Engineer: The target is a response regulator from Chitinophagaceae, possibly just one domain of it: MKKIILVEDDAAIRDVFSMALDPEKYEVLTYERGDSLLAGQTEVPDLFVLDKSIAGSNGLDICRFIKKSQQYHLVPVVILSASPDIVTSARQAGADDTITKPFTLKTLRTVIEKYTTQQG

The starting binder is a nanobody: QVQLVESGGGLVQPGGSLRLSCAASRSLSGNSFEGWYRQAPGKERESVASHFGGGGTNYADSVKGRFTISRDNAKNTVYLQMNSLKPEDTAVYYCTTFDGYEYWLSWGQGTQVTVSS

Co-folded model of the target and the binder:
């Protein structure tokens, strides 16, 4: 069971992540805000997925925090953004990949699998 | 661009019923997700009911047994049947859909539901 933490204030996007991924493979923990993560209070997941635009915070700033955190720094981070020009900023913040909104289920599942599957 | 238009809201007494409709500007055939959401003044938009093909149907605990999501493919319409309405159900209701072949997630203007004695 791979654990995914999603920080996303859009309820429909949280529902899509929770319902579109195989529940036998993935446990999705959703947060509307980054507060608990920034306080070091979330579990260590196998993958973070962060909306770039979250109420009260910037997903790139959360990504920078994750990548400097002794607790979280080894965990891959994927940034969700409505802006296709996010790639450079996300890379500079230390993100491992990006997904542009709107996205297909194929894209979602492909990226999730890429960062949750160990190479043998 | 897909347009989603919510309708069917209004003023209703506690215990009453309403059926909300969500009409899509294009065919919904093959859609893998539809959902109803609501936002009361000063609150975040919250999930009310959602359906994912192959994944089932979910309802918020506060509406279980009272609300039912459904879909009419011939009419390109998603419905929310709301029974036993309570003042706490007062909100603007929104629908959205996610098509695995045509990825769009958009919000309409919503439809106001007011439950008041």
């Amino acid at each position: 069971m791979k654990k995914i933490i999603l920080v996303e204030d859009d309820a429909a996007i949280r529902d899509v992540f929770s319902m579109a991924l195989d529940p036998e493979k993935y446990e999705v923990l959703t947060y509307e805000r980054g507060d608990s993560l920034l306080a070091g209070q979330t579990e260590v997941p196998d993958l973070f997925v962060l909306d770039k635009s979250i109420a009260g915070s910037n997903g790139l700033d959360i990504c920078r925090f994750i990548k400097k955190s002794q607790q979280y720094h080894l965990v891959p981070v994927v940034i969700l953004s409505a802006s296709p020009d996010i790639v450079t900023s996300a890379r500079q913040a230390g993100a491992d990949d990006t997904i542009t909104k709107p996205f297909t289920l194929k894209t979602l599942r492909t990226v999730i699998e890429k960062y949750t599957t160990q190479q043998g | 661009q897909v347009q989603l238009v919510e309708s069917g809201g209004g003023l209703v007494q506690p215990g009453g019923s309403l059926r909300l409709s969500c009409a899509a500007s294009r065919s919904l055939s093959g859609n893998s997700f539809e959902g109803w959401y609501r936002q009361a003044p000063g609150k975040e938009r919250e999930s009310v009911a959602s359906h994912f093909g192959g994944g089932g149907t979910n309802y918020a605990d506060s509406v279980k047994g009272r609300f039912t999501i459904s879909r009419d493919n011939a009419k390109n319409t998603v419905y929310l049947q709301m029974n036993s309405l309570k003042p706490e159900d007062t909100a603007v209701y929104y629908c959205t859909t996610f098509d695995g072949y045509e990825y769009w997630l958009s919000w309409g203007q919503g439809t106001q539901v007011t439950v008041s004695s």

Where is the site?

Analyst: It spans the target's helical residues A11, A12, I13, D15, V16, M19, A20, L105 and R109, and loop residues D10, E32, A82 and K101 to T104. The starting binder has no reliable pose. Numbering runs sequentially along each chain, without an antibody scheme. All structures and outcomes here are computed predictions, untested by experiment.

Engineer: Are S32E and F33L in CDR1, with N58F in CDR2, harmful or helpful?

Analyst: Harmful, by prediction, so the parent sequence stays. Neither version settles into a trustworthy pose, leaving no contacts to explain the decline.

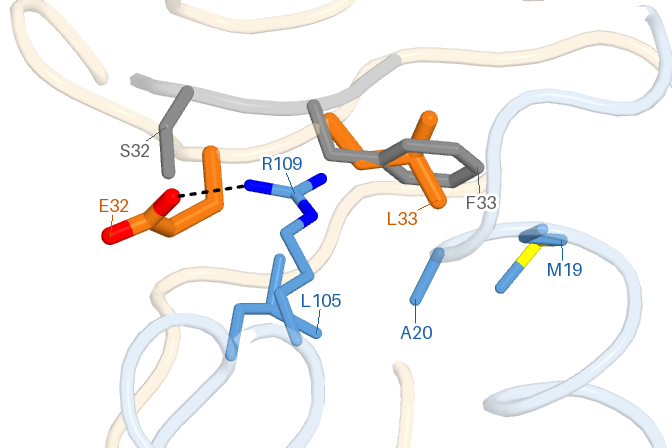
F33L and S32E near target M19, A20, L105 and R109, with the old binder laid onto the new pose; old side chains are gray, new ones orange and target residues blue. Each close-up shows one of several predicted models, with close polar atoms joined by dashes; only those that persist from model to model count as bonds in the text.

Engineer: With G100A in CDR3, does the binder become less sticky?

Analyst: No, it is predicted to be about equally sticky. The added methyl group leaves the pose unresolved, and glycine stays.

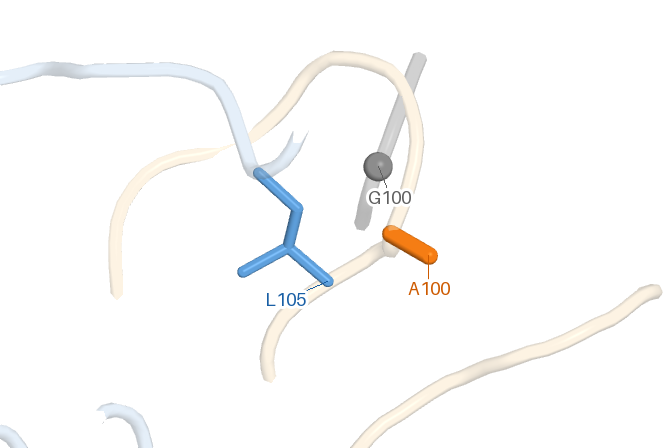
G100A beside target L105.

Engineer: Would ordering Y101D, also in CDR3, give me a better binder?

Analyst: Yes, a better predicted binder, and it becomes the parent sequence. A pose now emerges, with the aspartate grazing target T104. So faint a contact hardly explains the gain; a small, charged residue may simply suit the loop better than an aromatic ring.

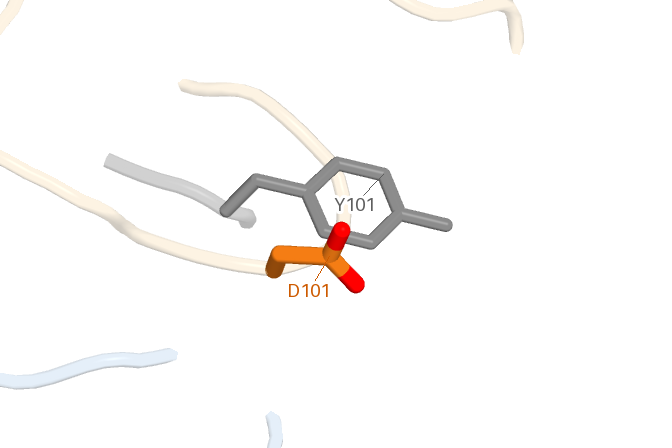
Y101D, with no target residue close enough to be drawn.

Engineer: Might F52L in CDR2, with E102D and L105P in CDR3, be expected to bind more poorly?

Analyst: No, it should bind better, and all three carry forward. Leucine keeps the phenylalanine's hydrophobic contacts with target M19, A20 and L105, while binder S50 gains M19. The shorter acid at 102 shifts its light touch from target T104 to P102 and F103. Proline skims target D10 and A12, where leucine rests against A12 and I13. It may stiffen the loop, but the credit cannot be divided.

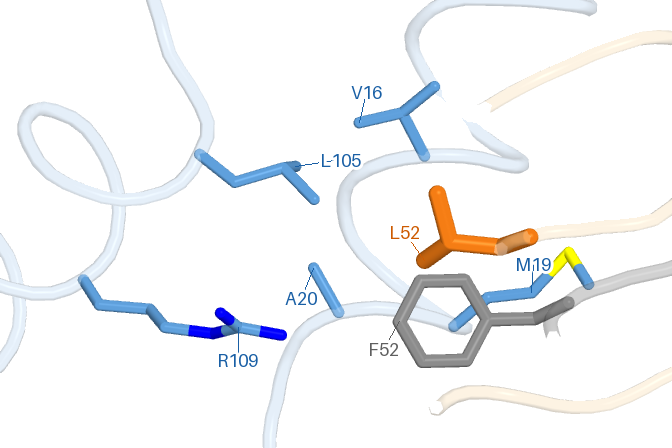
F52L among target V16, M19, A20, L105 and R109.

Engineer: How do F33Y, S50D and D102P together alter the interaction?

Analyst: The predicted interaction is greatly diminished, with no dependable pose, so the parent sequence stands. In the parent, F33 lies against target D15 and V16, S50 meets M19, and D102 brushes P102 and F103. A charge beside methionine could be costly, as could the added hydroxyl or a backbone constrained by proline.

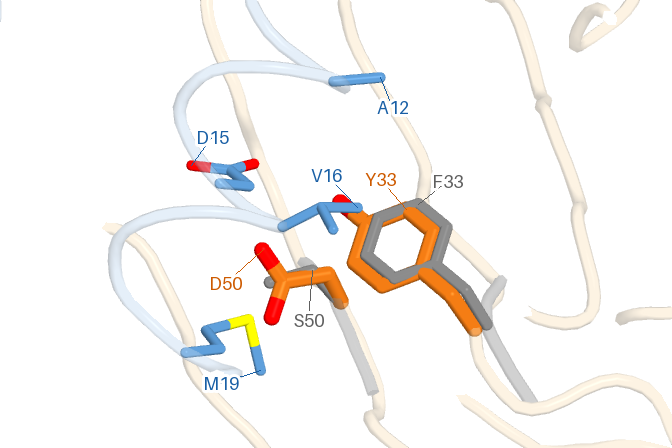
F33Y and S50D near target A12, D15, V16 and M19, with the mutant laid onto the parent's pose.

Engineer: Tell me whether S32R with P105A leaves binding better or worse.

Analyst: Worse, in the model, and neither is kept. Serine's light contact with target L105 disappears, as does proline's with D10 and A12. Neither replacement finds a lasting partner, so either could be responsible.

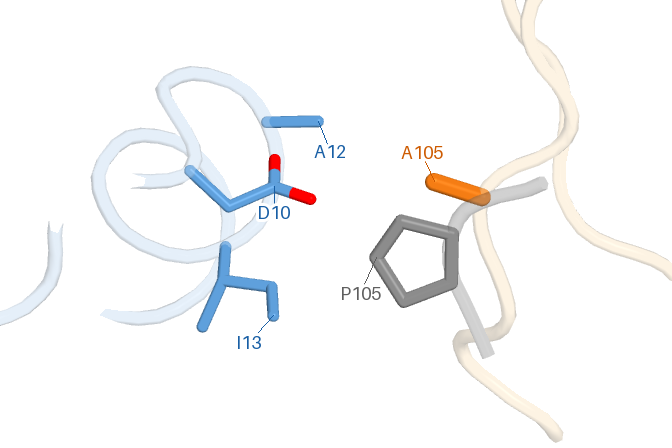
P105A near target D10, A12 and I13.

Engineer: Is G55I in CDR2, paired with Y103M in CDR3, harmful or helpful?

Analyst: Helpful, the prediction says, and this mutant becomes the parent sequence. Isoleucine leans on target M19, which glycine only grazes. Methionine preserves the tyrosine's packing and backbone hydrogen bond with target F103, and also reaches V16, T104 and L105. Binder G100 gains a backbone hydrogen bond to target L105, though S50 loses M19. Broader hydrophobic coverage and added backbone pairing plausibly account for the gain.

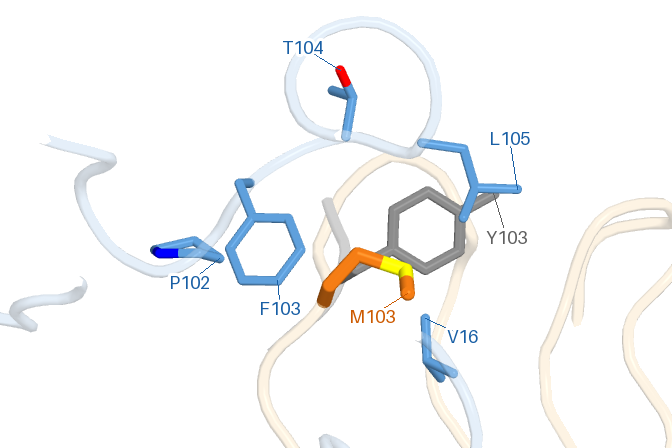
Y103M among target V16, P102, F103, T104 and L105.

Engineer: With G56P and N58D in CDR2, does the binder become less sticky?

Analyst: Yes, far less sticky by prediction, and both are dropped. The original residues only skim target M19, yet the mutant has no reliable pose. Proline may forbid a turn that glycine allows, or the new charge may sit badly near methionine.

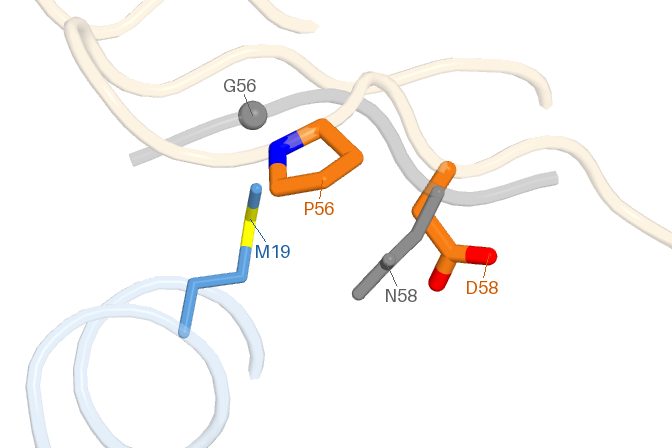
G56P and N58D near target M19.

Engineer: Would ordering I55L with D101E give me a better binder?

Analyst: No, a worse predicted binder, so the parent sequence holds. Leucine trades isoleucine's firm contact with target M19 for glancing ones with M19, A20 and R109. Glutamate brushes target F103 and T104 just as aspartate does. Looser packing at 55 is the visible difference, but that mutation is not isolated.

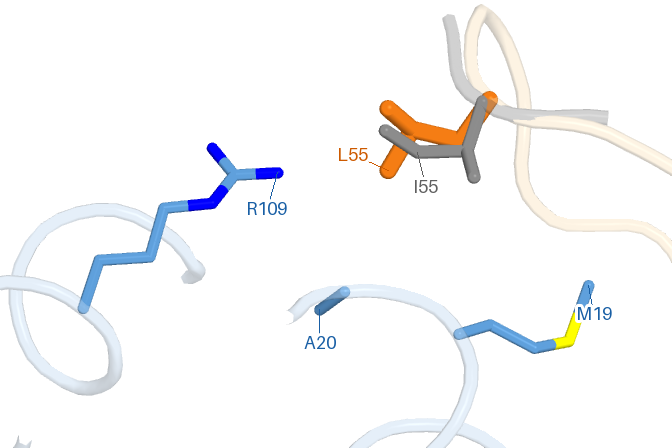
I55L near target M19, A20 and R109.

Engineer: Might T57I in CDR2 with P105S be expected to bind more poorly?

Analyst: Yes, poorer binding is expected, and both are discarded. Position 57 makes no lasting target contact either way. In this parent, proline nestles against target D10, A12 and I13, and serine gives that up. The backbone bond from binder G100 to target L105 also goes, along with binder W104's contact with target P102, suggesting a wider disturbance of CDR3.

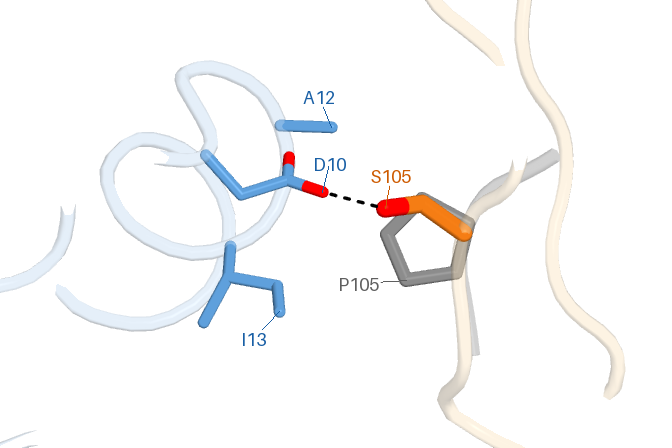
P105S near target D10, A12 and I13.

Engineer: How do D101N and P105M alter the interaction?

Analyst: The modelled interaction is diminished, so neither carries forward. Asparagine still grazes target T104 but no longer F103. Methionine retains target A12 and I13 but misses D10, and binder W104 again loses target P102. Hydrophobicity alone may not replace proline's shape, though the lost charge at 101 could also matter.

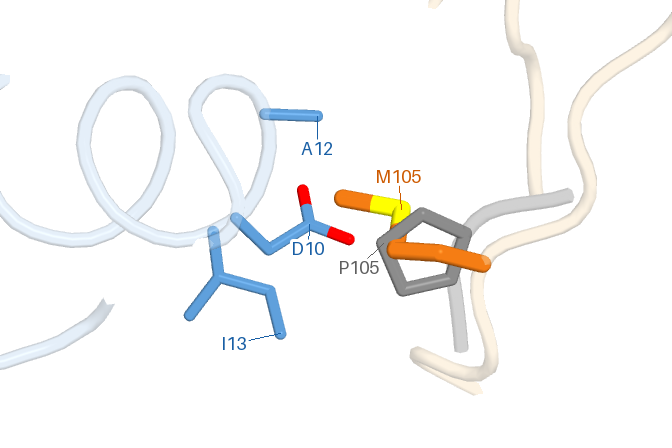
P105M near target D10, A12 and I13.

Engineer: Does N58W leave binding better or worse?

Analyst: Neither; predicted binding looks about equal, and asparagine stays. Despite its size, tryptophan only brushes target M19, as asparagine does. Binder S50 regains M19 without evident benefit.

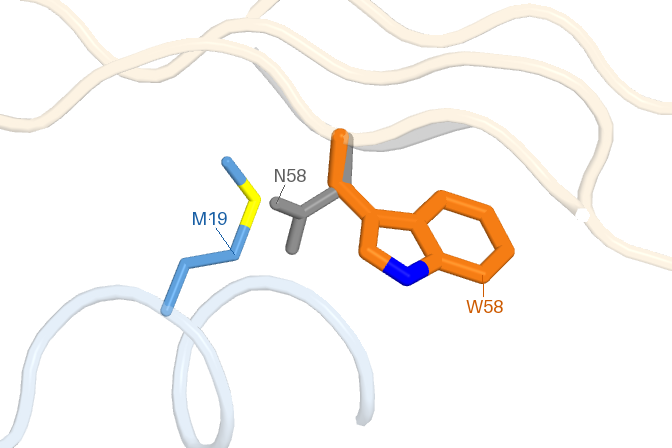
N58W beside target M19.

Engineer: Are F33Y, L52V and M103G together harmful or helpful?

Analyst: Very harmful, by prediction; the pose becomes uncertain and the parent sequence remains. All three alter packing residues: F33 covers target A12, D15 and V16, L52 covers M19 and A20, and M103 covers V16 and F103 to L105. Shortening one side chain and removing another probably hollows out the interface, while tyrosine adds a hydroxyl to accommodate.

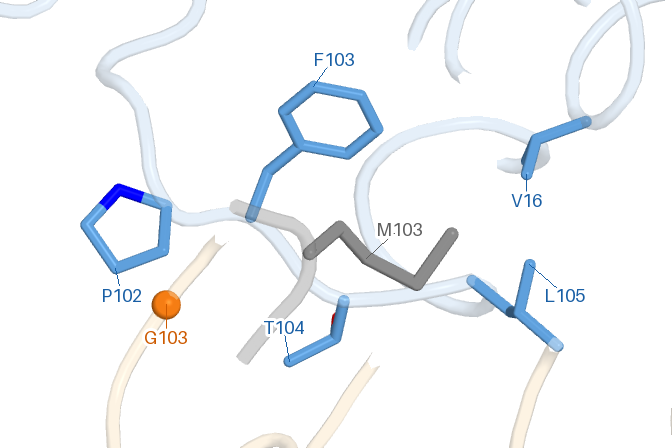
M103G near target V16 and P102 to L105, with the mutant laid onto the parent's pose.

Engineer: With G100T, does the binder become less sticky?

Analyst: No, it is predicted to become stickier, and threonine joins the parent sequence. It keeps the backbone hydrogen bond to target L105 and adds packing against that leucine. Its branched side chain may also favor an extended backbone. Alanine makes no difference here earlier, but it is smaller and sits in a binder with no settled pose.

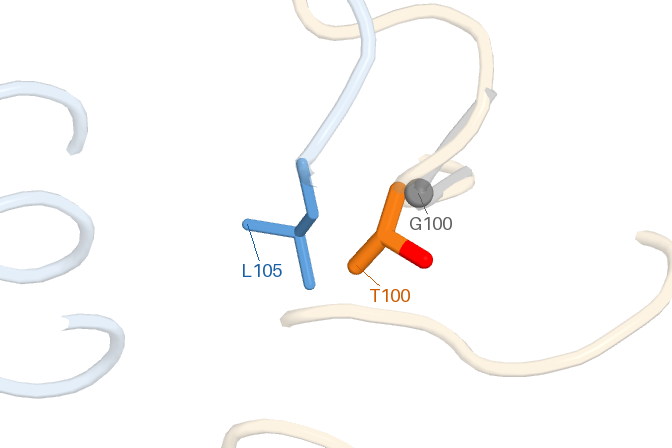
G100T beside target L105.

Engineer: Would ordering I55Y with M103V give me a better binder?

Analyst: Yes, a better one in the model, and both are adopted. Isoleucine by now only grazes target M19 and R109, whereas tyrosine lies against A20 and L105 and hydrogen-bonds to R109. Valine keeps the backbone bond and packing with target F103 but surrenders V16, T104 and L105. Binder L52 gains target L105, and binder F98 loses A12. Tyrosine's ring and hydroxyl seem suited to this partly polar edge, though valine may contribute too.

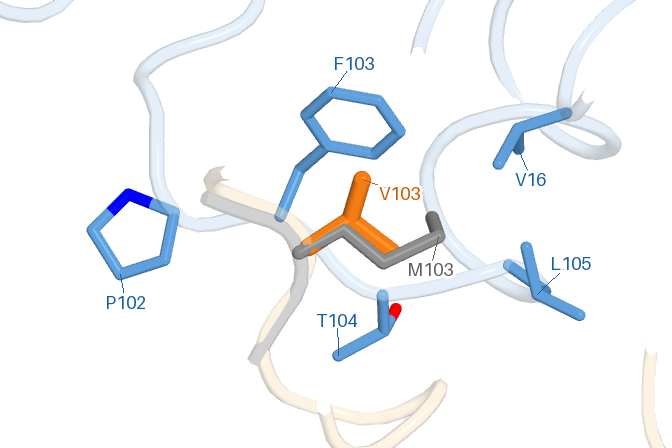
M103V near target V16, P102, F103, T104 and L105.

Engineer: Might F33W be expected to bind more poorly?

Analyst: Yes, much poorer binding is expected, so phenylalanine stays. Tryptophan keeps target D15 and V16 but exchanges A12 for M19. Binder N58 also gains M19, while Y55 comes away from target A20 and L105. The larger ring probably shifts the binder on the helix. Since the leucine and tyrosine mutants also fare worse, albeit alongside other mutations, this spot appears to fit phenylalanine closely.

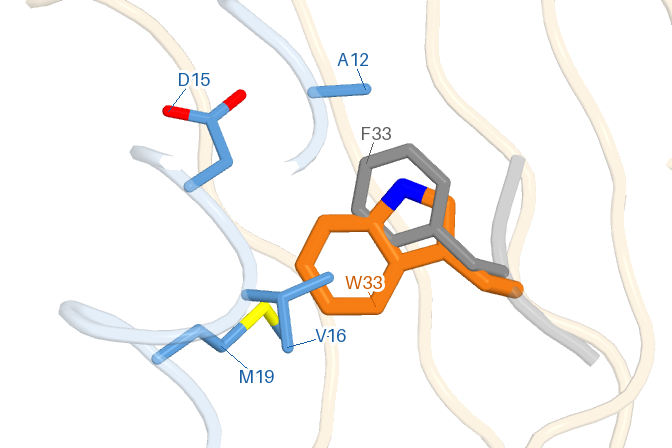
F33W among target A12, D15, V16 and M19.

Engineer: How does P105S on its own alter the interaction?

Analyst: The predicted interaction is diminished, and proline is retained. Serine makes a hydrogen bond to target D10 but forfeits the packing against D10, A12 and I13. One polar bond apparently cannot replace the ring's fit and rigidity, consistent with the earlier alanine, serine and methionine mutants.

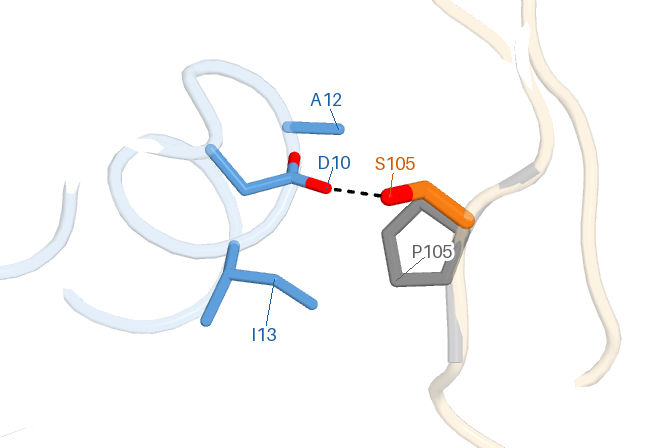
P105S beside target D10, A12 and I13.

Engineer: Does G56Y in CDR2 with F98Y in CDR3 leave binding better or worse?

Analyst: Far worse, by prediction, and neither is kept. Y56 packs against target M19, which glycine merely skims, and hydrogen-bonds to its backbone. Y98 keeps phenylalanine's contact with target V16 and bonds to the backbone of A12. However, binder Y55 loses target A20 and L105, and binder P105 loses A12. The new bonds seem to come at the price of established packing.

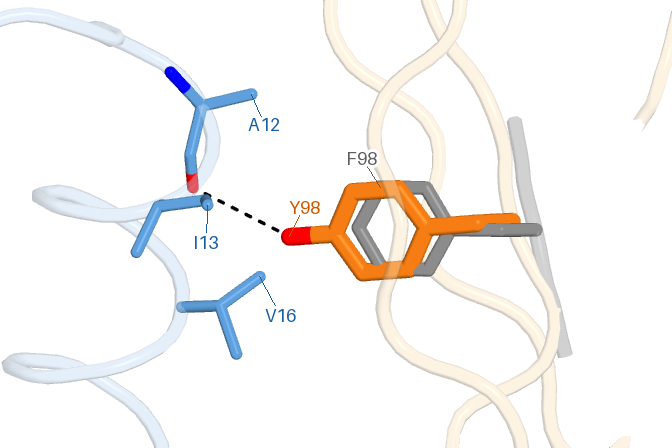
F98Y near target A12, I13 and V16.

Engineer: Which design is best overall?

Analyst: The one carrying F52L, G55Y, G100T, Y101D, E102D, Y103V and L105P. It is predicted to bind far better than the start, with a confidently modelled interface: QVQLVESGGGLVQPGGSLRLSCAASRSLSGNSFEGWYRQAPGKERESVASHLGGYGTNYADSVKGRFTISRDNAKNTVYLQMNSLKPEDTAVYYCTTFDTDDVWPSWGQGTQVTVSS

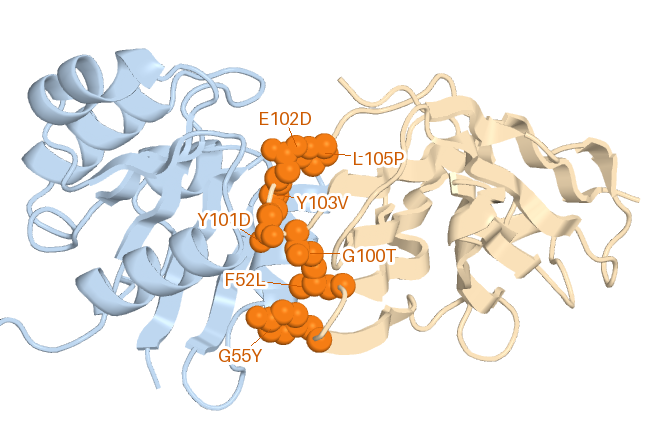
The final complex, with the target pale blue, the binder pale orange and side chains that differ from the start as orange spheres.

Engineer: What does this target want from a binder?

Analyst: The predictions favor closely fitted hydrophobic side chains along the target helix from A12 to A20: phenylalanine at binder positions 33 and 98, leucine at 52, and tyrosine at 55, whose hydroxyl reaches target R109.

In CDR3, they favor the branched T100 and V103, pairing backbone to backbone with target L105 and F103, and aspartate over tyrosine at 101. Binder W104 covers target A82, K101 and P102, and proline at 105 fits against target D10, A12 and I13. The unvaried framework adds hydrogen bonds from Y37 and S47 to target D15 and from W107 to target D10, although binder E44 lies near the like-charged target E32.

The predictions argue against enlarging F33 or replacing P105. With less certainty, since those mutations come in combinations, they also discourage replacing G56, placing an acid beside target M19, and stripping the side chain from binder position 103. Above all, they disfavor gaining a hydrogen bond at the expense of packing that already fits.